The surface this binder covers is a stretch of strands and adjoining loops, mixing aromatic and acidic side chains, on a cupin 2 conserved barrel domain-containing protein from the Parcubacteria group. Every structure and binding effect here is computed, not measured.

Target: MESKEQKIEELKQKGYDPVYVWDAEPNEEDPDHTHPFDTHLIILGGEIEIRMENKSIILQSGNVIDILREKVHYGKAGIQGCRYIVAEKH

Starting binder: VPNTVYLSEFTPEQRKVAIIAIKRAIKRLETMEENPSPDSKRIIGALERMLEAAEGGRDFEASPEDHRSAVEAVAAQNSQLLPLLLAR

Co-folded model of the target and the binder:
């Protein structure tokens, strides 16, 4: 299994900038919102619910999701929080 | 008052969302490798002041340049905050 550092470097080689880790606190909630850039998330630990187009998915360690720019989405970290890589493509 | 974000007028929920967005903006700028600049340090400083104001329930007042940069950085993290950030 790739290390966090290897995943980050691979994303930078693919043209993502910045690439950083976010540690969401337990039950941290992001109501519906958008970004003006594409986002690639890689879950490192814990879990997070992502809801788009009224469909929810629970992501856990190793899971990946792409959220395209201007796509409305909601996020909620699980009861133990969630640690994940955030990679932006502009 | 120009160049002011009226954080004292946010609801508690709006302020909580804003605080998370400000923290994300700071983290993002601290980790960008492609050309951290004197502007990055200035913008982080402005965001740290905005964070302190938000946590204290106080308005954020800044120079025109700091205000614009901070608002842009926060809105990039949550575009639905933009109307609140620009409200007069």
């Amino acid at each position: 299994m790739e290390s966090k550092e290897q995943k980050i470097e691979e994303l930078k080689q693919k043209g993502y900038d910045p690439v950083y880790v976010w540690d969401a606190e337990p039950n941290e909630e992001d109501p519906d919102h958008t970004h003006p850039f594409d986002t690639h998330l890689i879950i490192l630990g814990g879990e997070i619910e992502i809801r788009m187009e009224n469909k929810s998915i629970i992501l856990q360690s190793g899971n990946v999701i792409d959220i395209l720019r201007e796509k409305v989405h909601y996020g909620k970290a699980g009861i133990q929080g969630c640690r994940y890589i955030v990679a932006e493509k502009h | 008052v120009p160049n002011t974000v009226y954080l004292s007028e946010f609801t508690p929920e709006q302020r909580k969302v804003a605080i998370i967005a400000i923290k994300r903006a700071i983290k993002r700028l601290e980790t960008m490798e492609e050309n951290p600049s004197p502007d990055s340090k200035r913008i982080i400083g402005a965001l740290e002041r905005m964070l302190e104001a938000a946590e204290g329930g106080r308005d954020f007042e800044a120079s025109p340049e700091d205000h614009r940069s901070a608002v842009e950085a926060v809105a990039a993290q949550n575009s639905q905050l933009l109307p609140l950030l620009l409200a007069r």

Names such as Y20 always denote target residues; binder residues are given by position. The baseline is the best design so far.

Would Q to E at position 77, in helix 3, tighten or loosen the grip on the target?

Result: Neither, the prediction suggests. Glutamine only grazes the target. Glutamate gains a backbone hydrogen bond with H35 but sits near the like-charged E88, effects that may cancel.

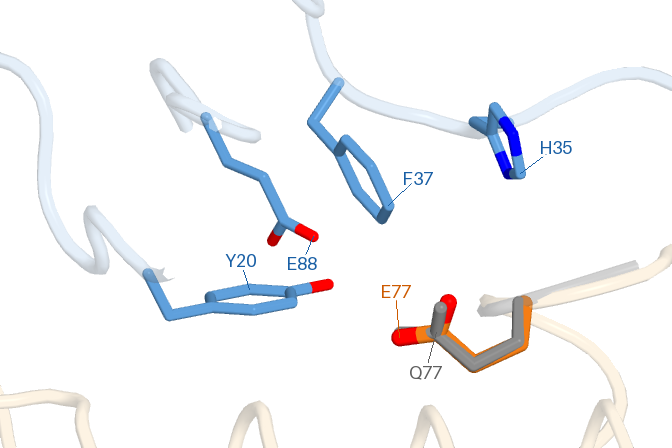
Q to E at position 77 near Y20, H35, F37 and E88, with the old side chain gray, the new orange and target residues blue. Only one of the repeated predictions is pictured each time, with dashes for its possible hydrogen bonds; a bond that most other predictions lack is treated as absent in the text.

Does I to L at position 20, in helix 1, reduce the binder's affinity?

Result: No, predicted affinity rises sharply. Isoleucine rests against E28, while leucine also reaches W22, perhaps because it branches farther from the backbone. This variant becomes the baseline.

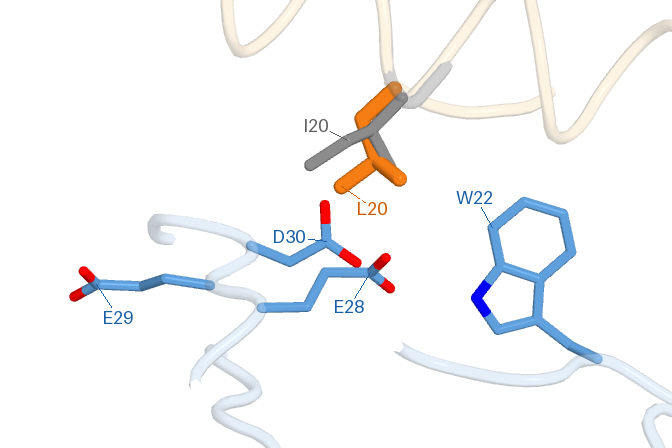
I to L at position 20, beside W22, E28, E29 and D30.

True or false: with R to Y at position 28, T to L at position 31 and Q to H at position 80, the binder no longer binds as well as the baseline.

Result: True, it is predicted to bind far less well. The original residues supply a salt bridge to E88 and contacts with Y20 and H33. The variant has no reliable pose, and no single substitution can be blamed.

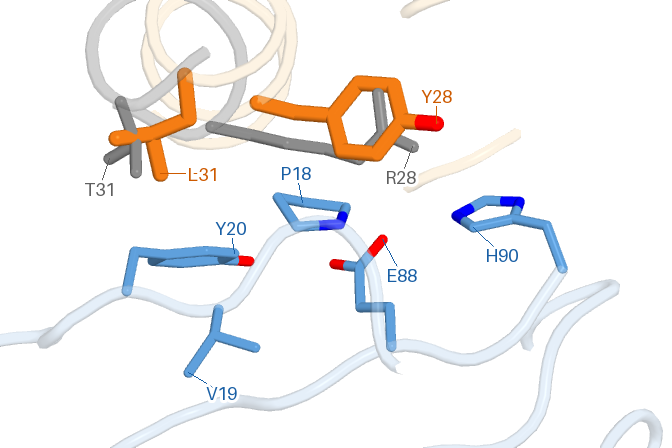
R to Y at position 28 and T to L at position 31, near P18, Y20, E88 and H90.

Would L to R at position 20, R to P at position 28 and Q to G at position 80 tighten or loosen the grip?

Result: Neither, in the model. Proline still touches P18 and Y20 but gives up the bonds to E88 and H90, and glycine leaves H33. The new arginine forms salt bridges with E28 and D30, which may compensate. The baseline stands.

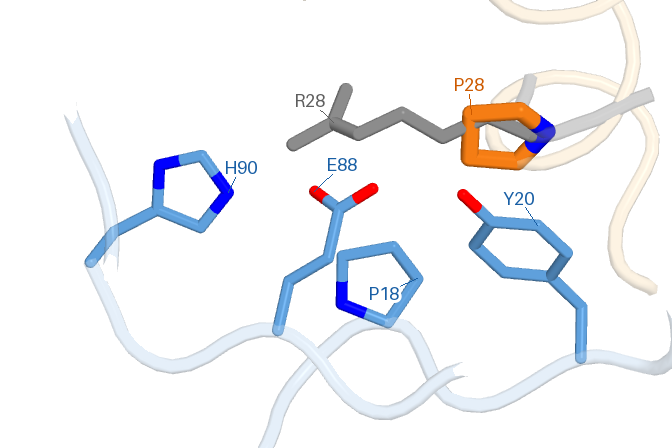
R to P at position 28, with P18, Y20, E88 and H90.

Does R to W at position 28, in helix 1, reduce affinity?

Result: Yes, computed affinity falls steeply. Arginine lies against P18 and Y20 and bonds to E88 and H90. No dependable pose emerges with tryptophan, whose bulky, uncharged ring may fit poorly here.

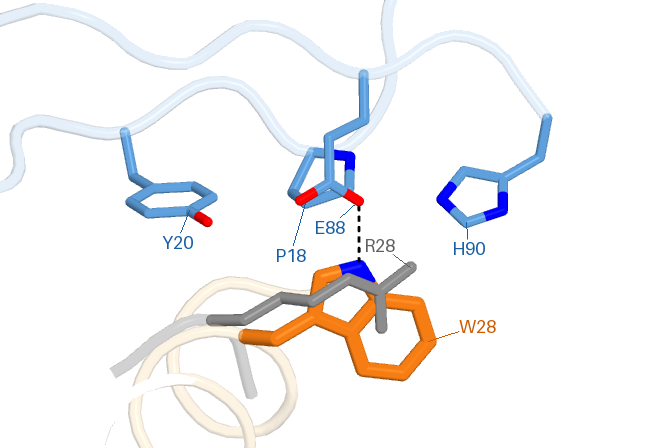
R to W at position 28, with P18, Y20, E88 and H90.

True or false: with L to E at position 20, the binder falls behind the baseline.

Result: True, predicted binding is much weaker. The model cannot place this variant with confidence. Where leucine met W22 and E28, a negative charge would probably be repelled by E28 and D30.

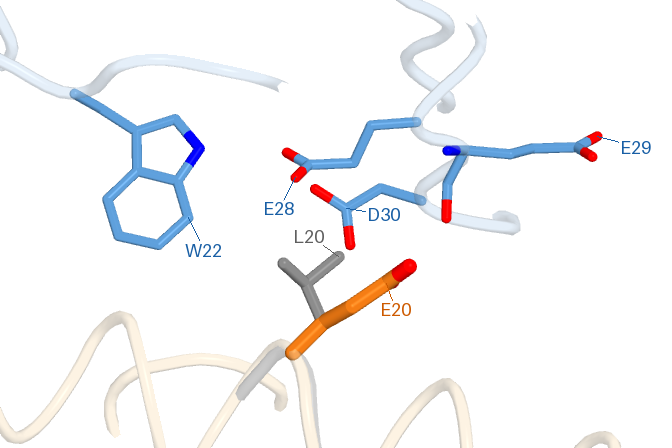
L to E at position 20, laid onto the earlier pose beside W22, E28 and D30.

Would A to L at position 76, in helix 3, tighten or loosen the grip?

Result: Tighten it considerably, by prediction. Leucine keeps alanine's backbone hydrogen bond with H35 and settles against P36 and F37, plausibly burying more nonpolar surface. Position 80 gains contact with T34, although position 20 shifts from W22 toward D30. This is the new baseline.

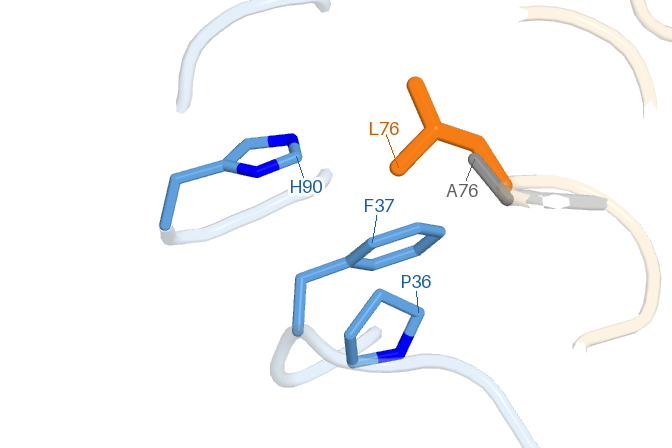
A to L at position 76, beside P36, F37 and H90.

Do K to V at position 27, E to L at position 34 and L to V at position 76 reduce affinity?

Result: Yes, modelled affinity drops greatly. The shorter valine at position 76 holds F37 but loses P36. Position 27 adds Y20 to its W22 contact, and loop position 34 makes no lasting contact either way. The lost packing may matter, but its effect is not isolated.

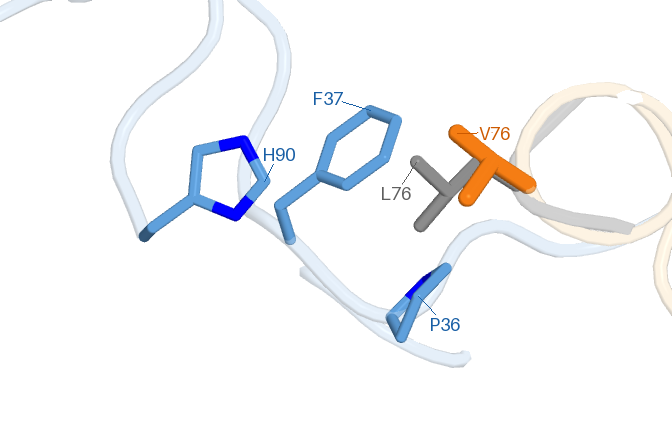
L to V at position 76, beside P36, F37 and H90.

True or false: with Q to E at position 77 on this baseline, the binder binds less well.

Result: True, and by a wide predicted margin. Glutamine now has the backbone hydrogen bond with H35, which glutamate loses while approaching E88. The gain that may have offset this repulsion earlier is absent.

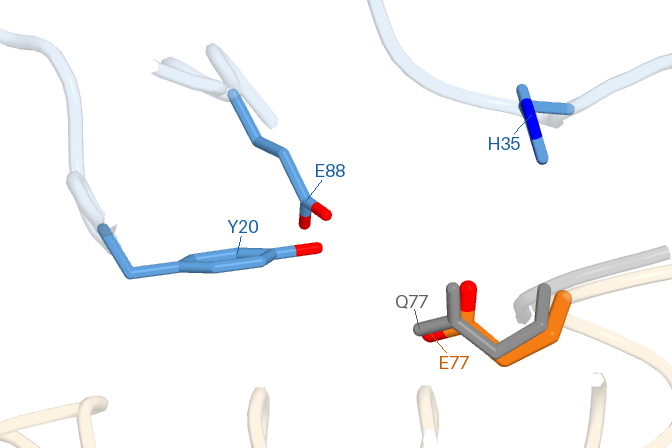
Q to E at position 77, near Y20, H35 and E88.

Would M to I at position 32, in helix 1, tighten or loosen the grip?

Result: Likely neither, as computed. Both nonpolar side chains rest on P18, and methionine stays for now.

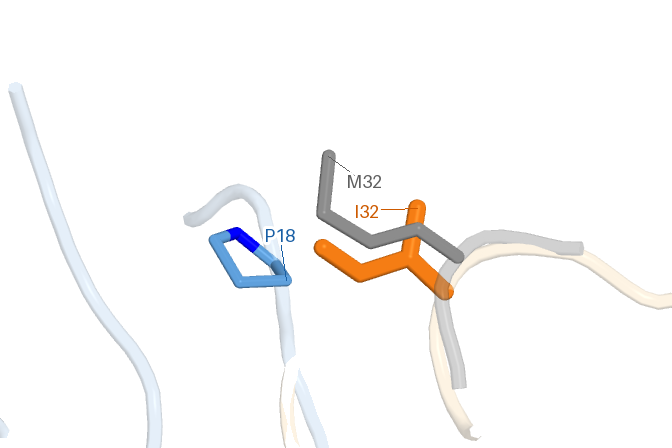
M to I at position 32, against P18.

Does R to K at position 28 reduce affinity?

Result: Yes, predicted affinity decreases markedly. Lysine preserves the packing and the E88 salt bridge but misses H90, and position 76 loses its bond to H35. Positive charge alone seems insufficient to replace arginine's broader hydrogen-bonding tip.

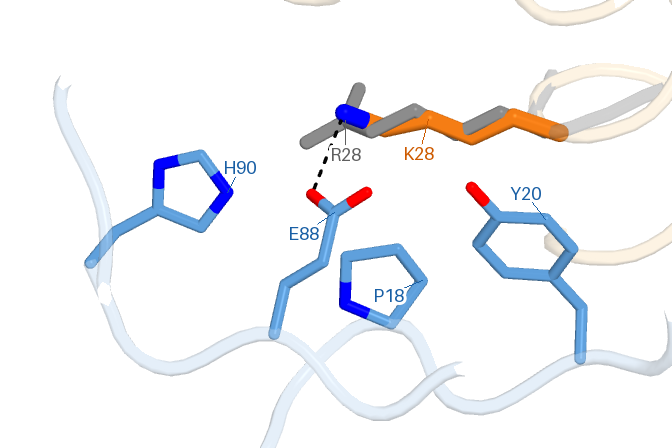
R to K at position 28, with P18, Y20, E88 and H90.

True or false: with T to N at position 31, M to I at position 32 and Q to E at position 77, the binder no longer matches the baseline.

Result: False; it is predicted to bind better. Asparagine keeps threonine's Y20 contact and adds a hydrogen bond to the V21 backbone. Isoleucine covers Y20 as well as P18, while glutamate gives up the H35 bond and merely brushes the loop. Position 27 gains a bond to the D23 backbone. Since the other two substitutions did not help alone, asparagine is the likeliest contributor. All three carry forward.

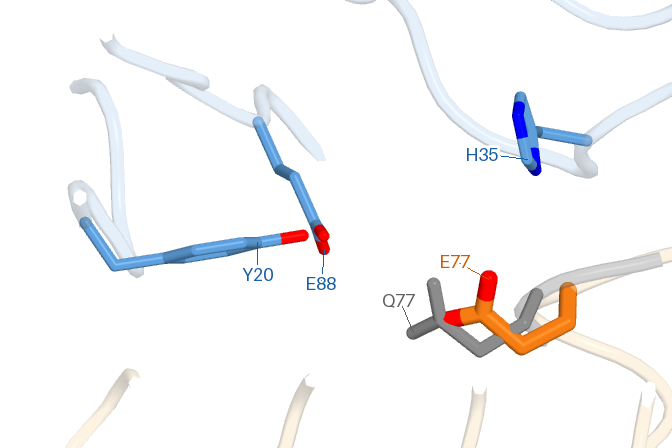
Q to E at position 77 in the combined variant, near Y20, H35 and E88.

Would K to A at position 27, in helix 1, tighten or loosen the grip?

Result: Loosen it greatly, the model says. Lysine lies on W22 and bonds to E28 and the D23 backbone. Alanine touches Y20 and W22 but cannot make those polar links, and position 31 loses its V21 bond too.

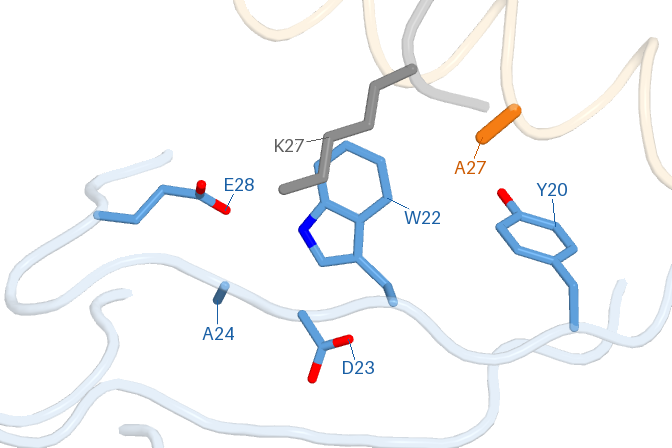
K to A at position 27, among Y20, W22, D23 and E28.

Does K to R at position 27 reduce affinity?

Result: No, predicted affinity seems steady. Arginine reproduces lysine's contacts with W22, D23 and E28, suggesting that either long, positive side chain serves. Lysine is retained.

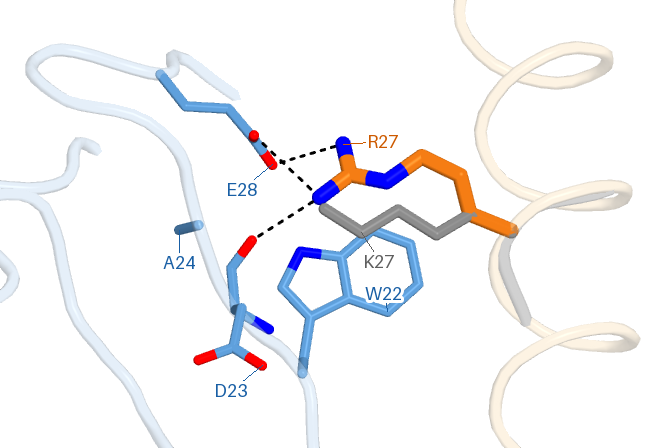
K to R at position 27, among W22, D23, A24 and E28.

True or false: with L to Y at position 20, K to V at position 27 and S to N at position 79, the binder falls short of the baseline.

Result: True, computed binding is far weaker. Tyrosine trades leucine's current P31 contact for W22, E28 and D30, while position 24 loses its salt bridges. Valine drops the bonds to D23 and E28. In helix 4, asparagine forfeits serine's hydrogen bonds to T34 and E70. Any of these losses could contribute.

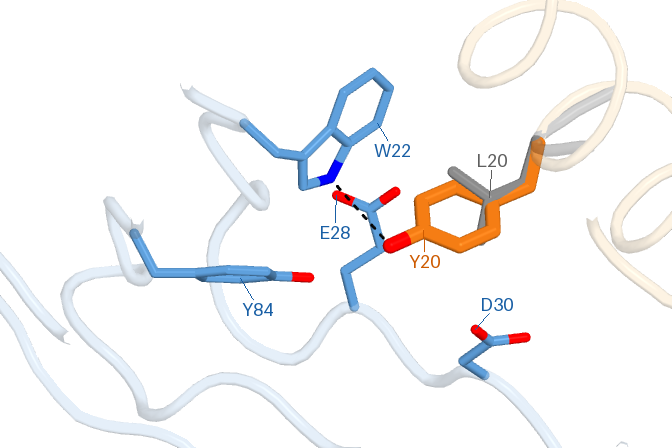
L to Y at position 20 near W22, E28, D30 and Y84, with the old binder laid onto the new pose.

Would E to K at position 77 tighten or loosen the grip?

Result: Neither, by prediction. Both residues only skim the target, which may explain why reversing the charge matters so little in this pose. Glutamate stays.

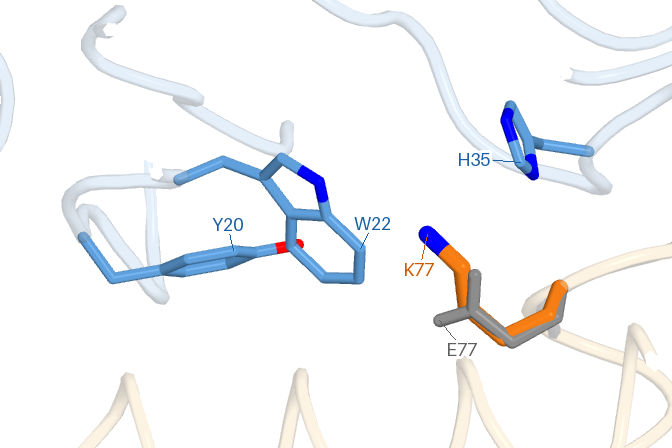
E to K at position 77, near Y20, W22 and H35.

Does R to Y at position 24, in helix 1, reduce affinity?

Result: Yes, modelled affinity falls sharply. Arginine lies on W22 and forms salt bridges with E28 and D30. Tyrosine hydrogen-bonds to W22 and Y84, but that apparently cannot replace the charge pairing. Position 27 also loses its polar links.

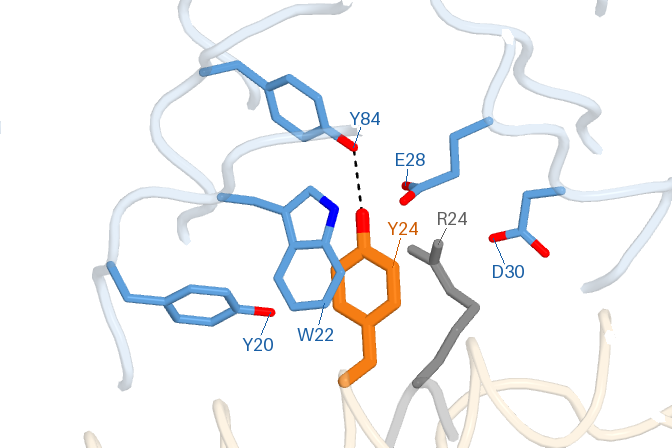
R to Y at position 24, among Y20, W22, E28, D30 and Y84.

True or false: with N to V at position 31, the binder no longer binds as well as the baseline.

Result: True, it is predicted to bind much less well. Valine still meets Y20 but has no polar group for the V21 backbone, and position 27 lets go of D23. This supports a role for asparagine's hydrogen bond.

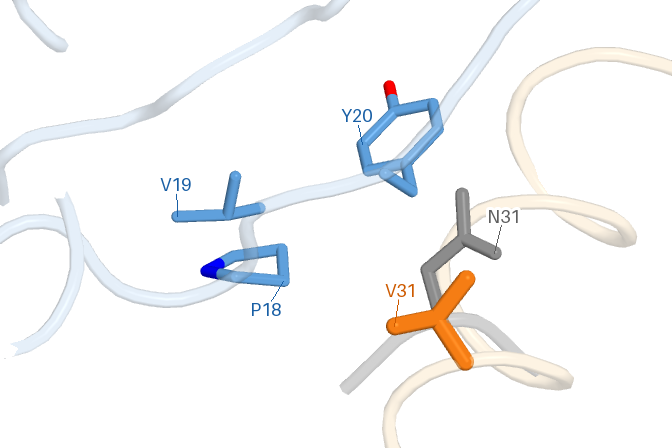
N to V at position 31 near P18, V19 and Y20, with the old binder laid onto the new pose.

The best design carries L at positions 20 and 76, N at 31, I at 32 and E at 77. It has a confident pose and is predicted to bind far better than the starting binder.

Final binder: VPNTVYLSEFTPEQRKVAILAIKRAIKRLENIEENPSPDSKRIIGALERMLEAAEGGRDFEASPEDHRSAVEAVALENSQLLPLLLAR

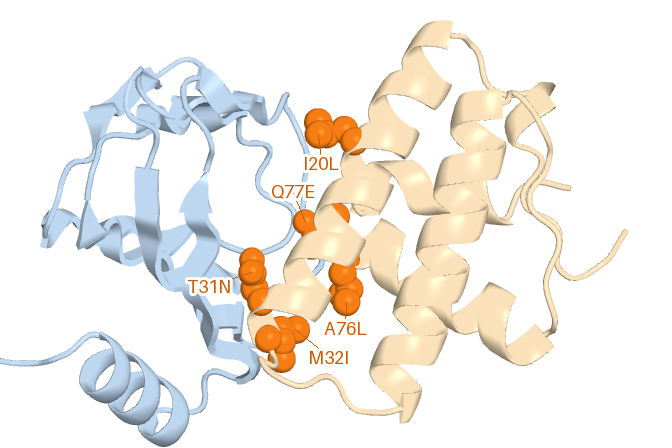
The final complex, with the target pale blue, the binder pale orange and side chains that differ from the start as orange spheres.

The predictions favor a helix 1 whose long, positive side chains lie across the target's aromatic rings and reach its acids: arginine at position 24 for E28 and D30, lysine or arginine at 27 for E28 and the D23 backbone, and arginine at 28 for E88. They also favor leucine at 20, asparagine at 31 for the V21 backbone, and methionine or isoleucine at 32 over P18. Along the target's loop, leucine at 76 suits P36 and F37, and serine at 79 bonds to T34 and E70, though it was never replaced alone. Position 77 tolerates either charge in the final pose, but glutamate can be costly when it approaches E88.

The substitutions to avoid, by prediction, are an acid at position 20, tyrosine at 24, short nonpolar residues at 27 or 31, and tryptophan or lysine at 28.